# A nanobody against a Flavobacterium cupin

One lysine stood out on the target, a cupin from an unclassified Flavobacterium: in the starting model, it formed salt bridges with three nanobody aspartates. All structures and binding effects here were computed, and none is an experimental finding.

Target sequence: MQTVVHTAKLLRNEKEVPKSIAHIIIEIVEYVPHSIARKTIIENENNSLTAVSFDEGEIFCEKTTEYDTYIQVIDGNADLTMGKKDIKLKLGESIIIPENTLFCFIANEPFKVTITIIKNSI

Starting nanobody: EVQLVESGGGLVQPGGSLRLSCAASDYDIGLLLVGWYRQAPGKGREFVAAIDTDSDTVYADSVKGRFTISRDNSKNTVYLQMNSLRAEDTAVYYCAAKNEGAYYFNYWGQGTQVTVSS

Predicted structure:
């Protein structure tokens, strides 16, 4: 099997937030100049919940895997392009990006999201 | 390491067409998510289009219907066909790519100038 298959992108190089402690969601991840920053909230074999910040000018493109991706804006406004649609997501809005969908976030202003991927259990 | 080289830029009249090429070396472009970006003088970098390994595409609203991104893996090249060009399309166009699993576009070309004027 020599073909690379797109799978869910697991943001696994960060330590999970502490359990049993209340968190202010927008404070879990900070804006970093000229950067995309990520903090893992929960991650295991089947699930990923990550907070992500985008400084102005950052662009992130990814193809979802065989699993839907749920995205919620927790700070700022996010510009999203997927398929043939352009969607502006305001603070508090969310969207499900279907499986096997190429999407791009474009940070015309700084914003933060949570990204949730739930794989079916077997 | 992935090396990207853009070509095909130039001077063109409004309403004209150009085809940009982004050729990869030292890596199979078919394994990369590839995007085109542009930067006009005094402005920030603007997303134009992207193509994934399955050839699904996305476009910025400003170019939909006029630009087409495509890939030819046998030539290890991604193309941007630009039709119905306008003065506002004048910019340096950059090809950028990322591996699957990468968070940033890690590989950038040096850019090719597109100038749309009478």
């Amino acid at each position: 099997m020599q073909t690379v298959v797109h799978t869910a992108k697991l943001l696994r190089n960060e330590k999970e937030v502490p359990k049993s402690i209340a968190h202010i969601i927008i404070e879990i991840v900070e804006y970093v100049p000229h950067s995309i920053a990520r903090k893992t909230i929960i991650e295991n074999e089947n699930n990923s919940l990550t907070a992500v910040s985008f400084d102005e000018g950052e662009i992130f493109c990814e193809k979802t895997t065989e699993y839907d991706t749920y995205i919620q804006v927790i700070d700022g406004n996010a510009d999203l392009t997927m398929g043939k649609k352009d969607i502006k997501l305001k603070l508090g809005e969310s969207i499900i990006i279907p499986e096997n969908t190429l999407f791009c976030f474009i940070a015309n202003e700084p914003f933060k999201v949570t990204i949730t991927i739930i794989k079916n259990s077997i | 390491e992935v090396q990207l080289v853009e070509s095909g830029g130039g001077l063109v009249q409004p309403g004209g067409s150009l085809r940009l090429s982004c050729a990869a070396s030292d890596y199979d472009i078919g394994l990369l998510l590839v995007g085109w970006y542009r930067q006009a003088p005094g402005k920030g970098r603007e997303f134009v289009a992207a193509i994934d390994t399955d050839s699904d595409t996305v476009y910025a609203d400003s170019v939909k219907g006029r630009f087409t991104i495509s890939r030819d893996n046998s030539k290890n090249t991604v193309y941007l066909q630009m039709n119905s060009l306008r003065a506002e399309d004048t910019a340096v166009y950059y090809c950028a790519a990322k591996n699957e699993g990468a968070y940033y576009f890690n590989y950038w070309g040096q850019g090719t100038q597109v100038t749309v004027s009478s």

That lysine, K63, ended a run of strand residues beginning at I59. The binder met it with CDR2, while framework residues Y37 and F47 lay against target I59. Numbering is sequential along each chain rather than by an antibody scheme. Swaps were made in the binder and compared with the baseline, the best design up to that point.

Design 1. D56->F replaced one of the CDR2 aspartates paired with target K63. It was predicted to be a setback. No reliable pose emerged, but a phenyl ring cannot balance a lysine's charge, which may explain the loss.

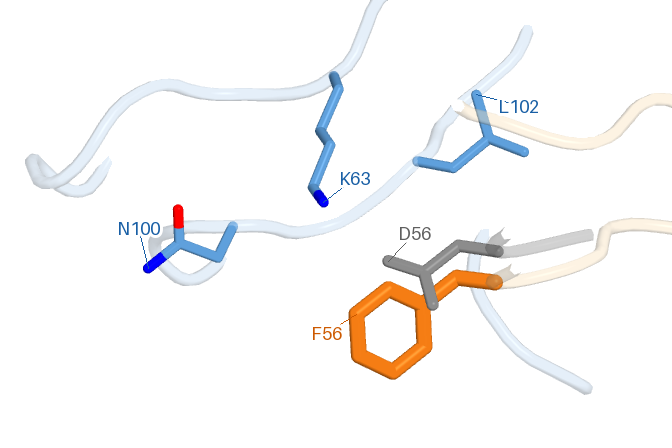
D56->F near target K63, N100 and L102, with the old side chain gray, the new one orange and target residues blue. Only one of the repeated predictions is pictured each time, with dashes for its possible hydrogen bonds; some don't hold up in repeat predictions, and the text doesn't count them.

Design 2. Y103->F removed the hydroxyl from a CDR3 ring resting on target R38 and F60. Predicted affinity was similar, and the baseline stayed. The pose was uncertain, though the result suggested that the hydroxyl added little.

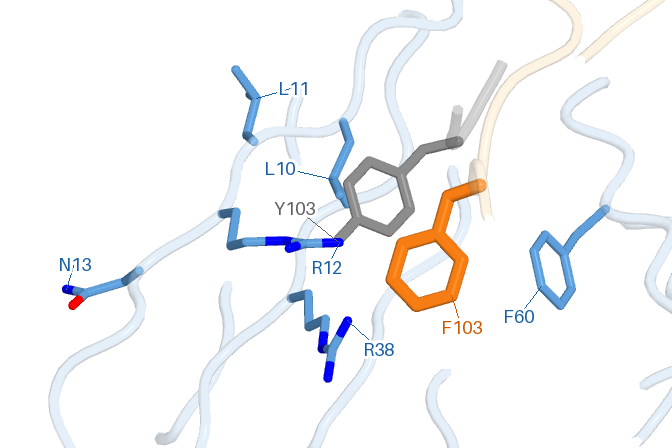
Y103->F with target R12, R38, F60 and nearby residues.

Design 3. A50->W enlarged a CDR2 residue that grazed target C61, L102 and C104. The variant was expected to associate less readily. It could not be placed with confidence; tryptophan was probably too large for the gap.

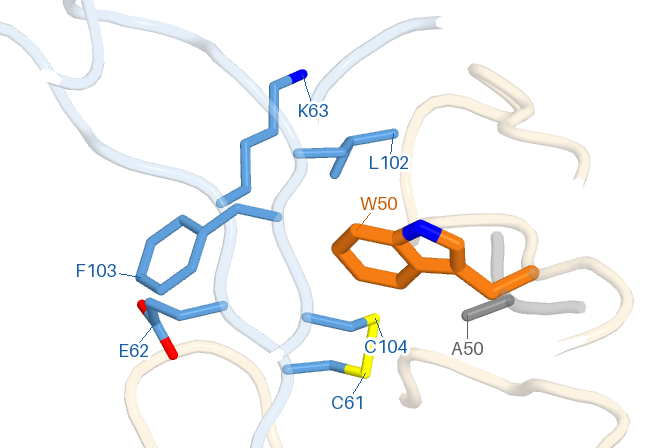
A50->W beside target C61, L102, C104 and their neighbours.

Design 4. D54->E + V58->N + Y103->R changed a CDR2 partner of target K63, a CDR2 valine against target T81, M82 and L102, and the CDR3 ring on R38 and F60. The model rated this a step back, with no dependable pose. Lost hydrophobic packing or an arginine facing R38 could have hurt, but no swap was isolated.

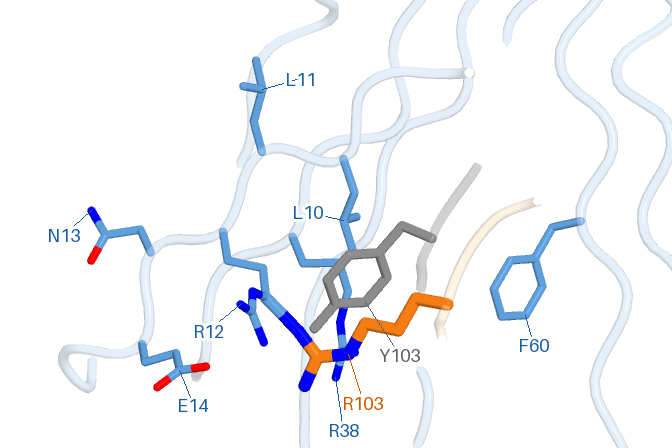
Y103->R with target residues including R12, R38 and F60.

Design 5. T53->Y + D56->I + E100->V altered the aspartate bridged to target K63 and two residues without steady contacts, T53 in CDR2 and E100 in CDR3. Computed affinity fell, and the pose was unresolved. As in design 1, losing the charge at 56 was a plausible cause, though the other swaps may have contributed.

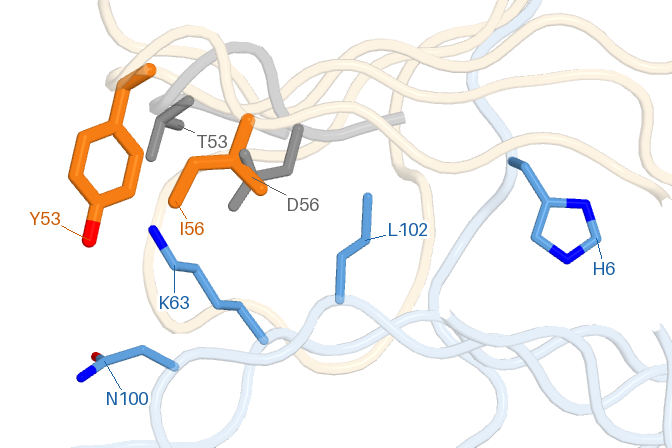
D56->I and T53->Y near target H6, K63, N100 and L102.

Design 6. L33->Y exchanged a CDR1 leucine that sat against target C61, E62 and L102. The variant was predicted to bind less readily. With no trustworthy pose, crowding by the longer, rigid ring remained a guess.

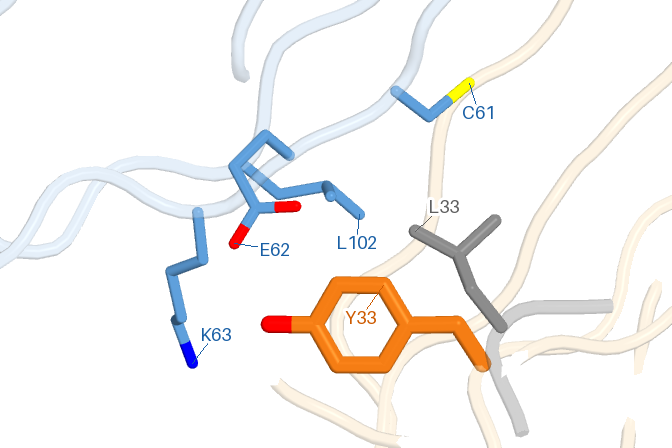
L33->Y alongside target C61, E62, K63 and L102.

Design 7. T57->L changed a CDR2 residue in faint contact with target G83 and L102. It was modelled as a setback. No pose was clear, and the old contacts did not explain why.

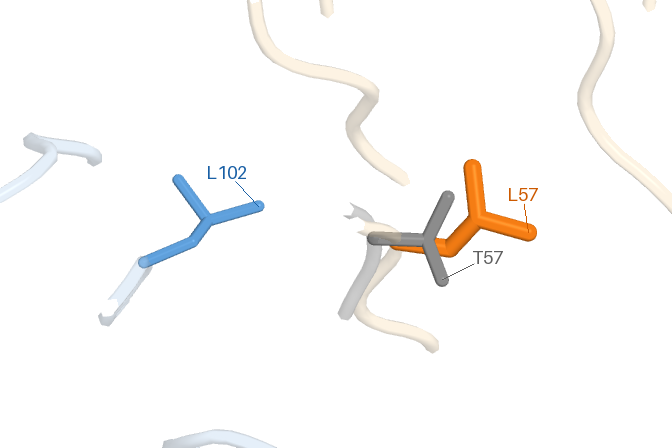
T57->L next to target L102.

Design 8. A50->V + N99->F + F105->A changed the alanine grazing target C61, L102 and C104, a CDR3 asparagine without steady contacts, and a CDR3 ring on C61. Predicted affinity rose, and all three swaps entered the baseline. In a shifted pose, V50 packed against the residues alanine had only grazed, F99 brushed target E62, and A105 brushed target T7 and A8. Valine may have filled a hydrophobic gap too small for tryptophan, but the gain belonged to the swaps as a set.

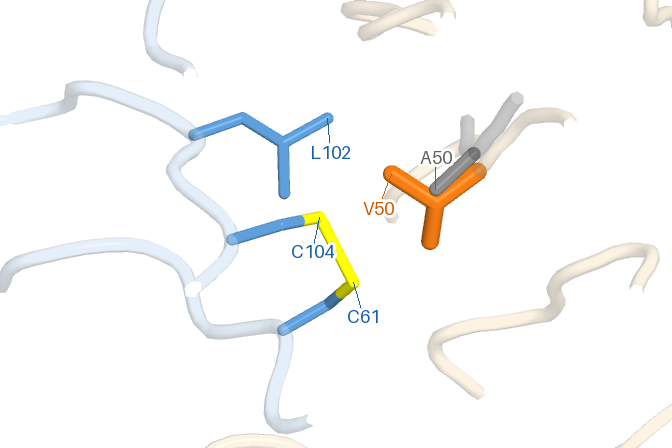
A50->V with target C61, L102 and C104.

Design 9. D56->A + K98->D + A102->S replaced a partner of target K63 and two CDR3 residues. K98 had lain on target F60, hydrogen-bonded to the C61 backbone and paired with E62, while A102 had skimmed F60 and E62. The variant was expected to associate far less readily and had no reliable pose. Removing two salt bridges and putting an acid near E62 probably combined badly.

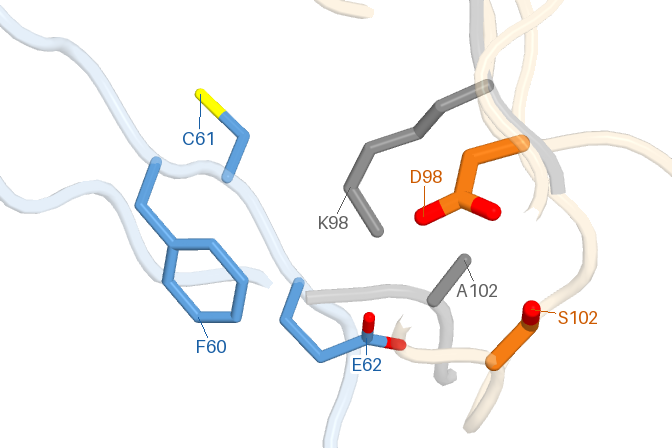
K98->D and A102->S near target F60, C61 and E62.

Design 10. A102->Y enlarged the CDR3 alanine that skimmed target F60 and E62. It was a predicted improvement and became the baseline. The ring packed against target R38, F60, E62 and F103, apparently filling space that alanine had left empty. Binder Y103 traded its contact with target F60 for one with R12, and framework W108 reached target T7.

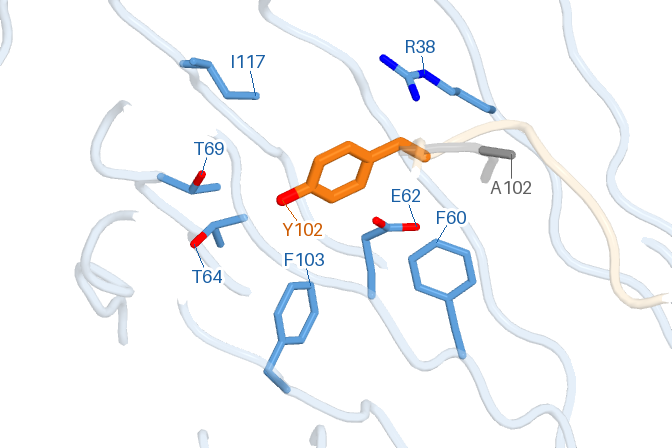
A102->Y among target residues including R38, F60, E62 and F103, with the old binder laid onto the new pose.

Design 11. D52->E lengthened a CDR2 aspartate that touched target L102 and formed a salt bridge with K63. Computed affinity dropped sharply, and no pose was dependable. Since the charge was unchanged, the position probably needed aspartate's shorter reach.

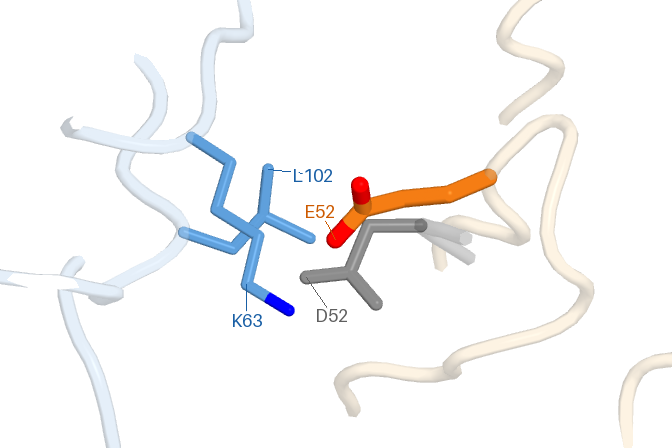
D52->E beside target K63 and L102.

Design 12. Y102->I replaced the ring lying on target R38, F60, E62 and F103. The variant was predicted to bind less readily. I102 made a backbone hydrogen bond to R38 but lost the packing, suggesting that hydrophobicity could not substitute for the ring's length and flat face.

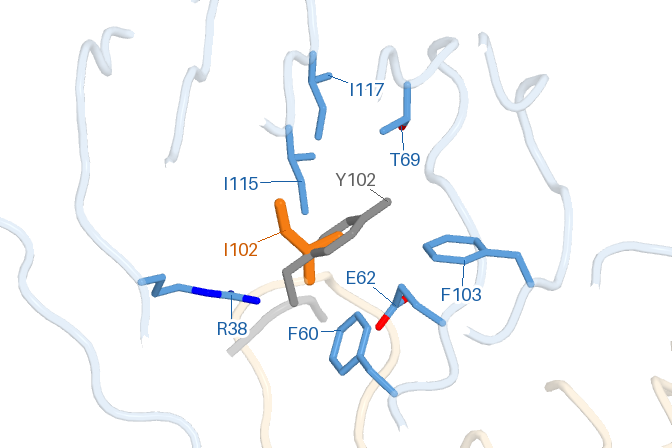
Y102->I amid target R38, F60, E62, F103 and nearby residues.

Design 13. G101->S added a side chain to a CDR3 glycine whose backbone hydrogen-bonded to target E62. The model rated it a major setback. S101 only grazed E62. Binder K98 regained its bond to the target C61 backbone, but framework K64 lost its salt bridge to target D86, and W108 left target T7. The loop may have needed glycine's small size or backbone freedom.

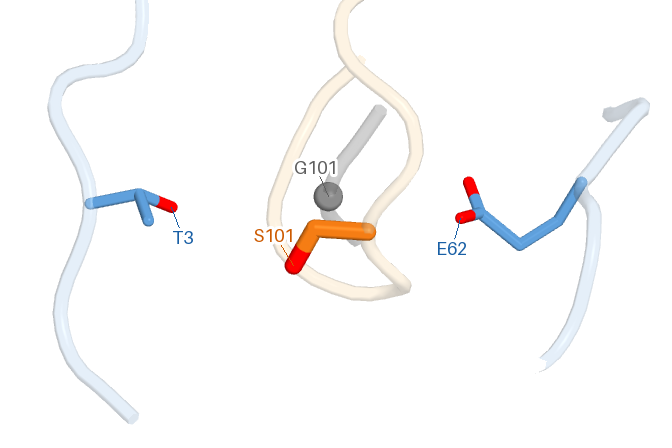
G101->S with target T3 and E62.

Design 14. E100->R reversed the charge of a CDR3 residue that by now rested on target K63. Predicted affinity was higher, and the swap joined the baseline. R100 kept that contact and hydrogen-bonded to the backbone of target K63 and T64. Binder Y102 gained target I117, while L33 lost target C61 and L102. Arginine's long reach and hydrogen-bond donors likely suited the backbone carbonyls, despite the lysine nearby.

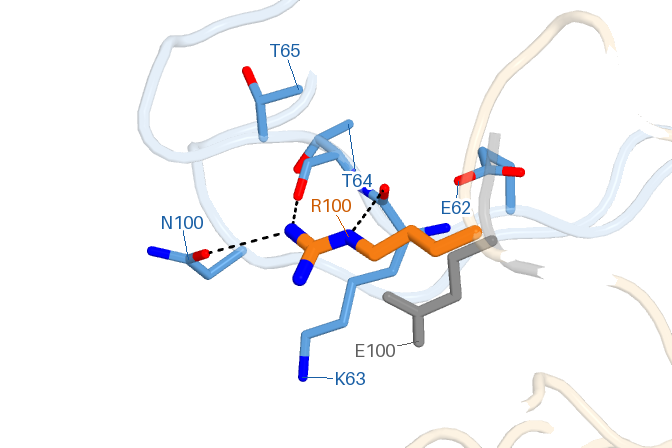
E100->R near target E62, K63, T64, T65 and N100.

Design 15. K98->N + R100->Q + Y102->L changed three CDR3 residues: the partner of target E62, the arginine bonded to the K63 and T64 backbone, and the ring spanning F60, E62, F103, I115 and I117. The variant was expected to associate far less readily. N98 bonded to the target C61 backbone, Q100 merely rested on K63, and L102 of the binder grazed E62. Binder L33 recovered its lost contacts, evidently too little to offset a salt bridge, hydrogen bonds and ring packing lost together.

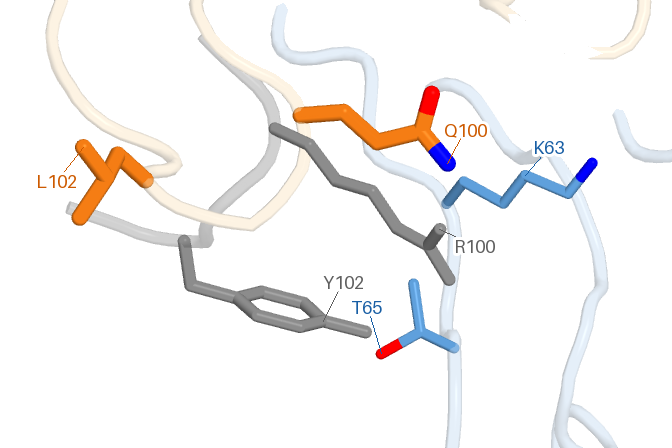
Y102->L and R100->Q near target K63 and T65, with the old binder laid onto the new pose.

Design 16. F99->E + G101->D + Y102->S changed the CDR3 phenylalanine brushing target E62, the glycine bonded to it, and the broadly packed tyrosine. This was a large predicted setback. The pose shifted, with binder V58 reaching target C104 and R100 reaching T65. E99 still brushed E62, D101 kept the backbone bond but brought a like charge close, and S102 only skimmed F60 and E62. Repulsion and the losses of glycine and the ring could each have contributed.

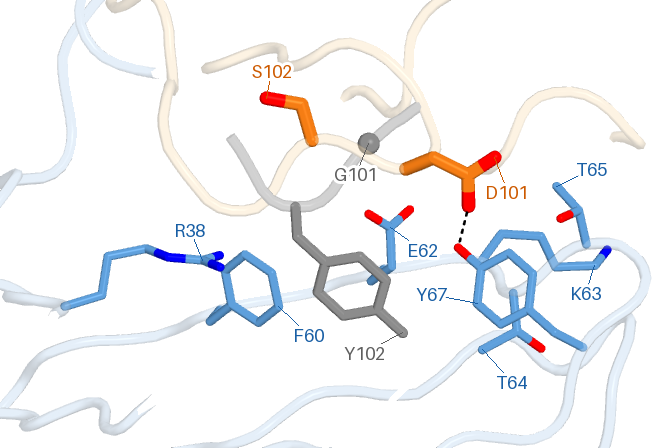
Y102->S and G101->D with target residues including R38, F60 and E62.

Design 17. G101->S changed the glycine bonded to target E62, this time with R100 beside it. Computed affinity was far lower. S101 kept the backbone bond, R100 paired with E62, and L33 regained target C61. However, R100 lost its bond to target T64, and binder K64 again parted from target D86. Serine thus seemed to disturb the wider fit even with the local bond intact.

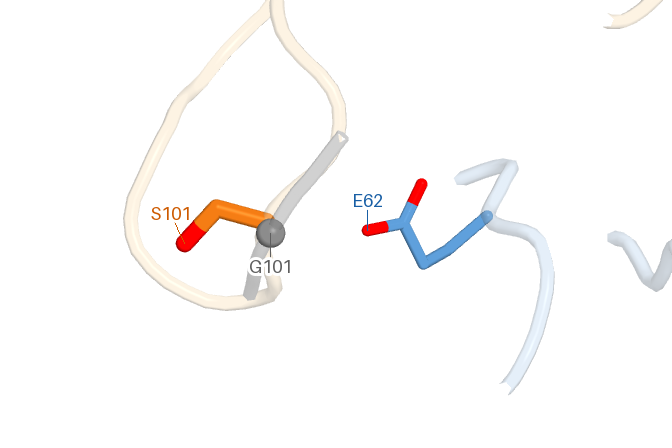
G101->S next to target E62.

The best overall was design 14, carrying A50->V + N99->F + E100->R + A102->Y + F105->A. It was predicted to bind far better than the starting nanobody, with moderate confidence in the modelled interface.

Final nanobody: EVQLVESGGGLVQPGGSLRLSCAASDYDIGLLLVGWYRQAPGKGREFVAVIDTDSDTVYADSVKGRFTISRDNSKNTVYLQMNSLRAEDTAVYYCAAKFRGYYYANYWGQGTQVTVSS

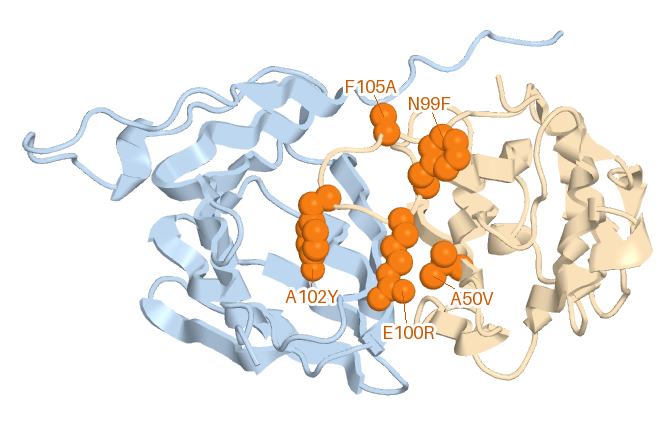
The final complex, with the target pale blue, the binder pale orange and side chains that differ from the start as orange spheres.

The predictions favored aspartates at binder 52, 54 and 56 around target K63, with the clearest evidence at 52 and 56. Beside them, the hydrophobic patch of target C61, L102 and C104 took a modest side chain such as V50, though valine was never tested alone. Framework Y37 and F47 covered target I59 and were never varied.

In CDR3, the models favored K98 paired with target E62, arginine at 100 for the K63 and T64 backbone, glycine at 101, and tyrosine at 102 across target F60, F103, I115 and I117. They argued against large rings at 33 and 50, leucine at 57, a longer acid at 52, an uncharged residue at 56, a side chain at 101 and smaller residues at 102. Acids at 98, 99 or 101, near target E62, also looked unpromising, although those were only tried in combinations.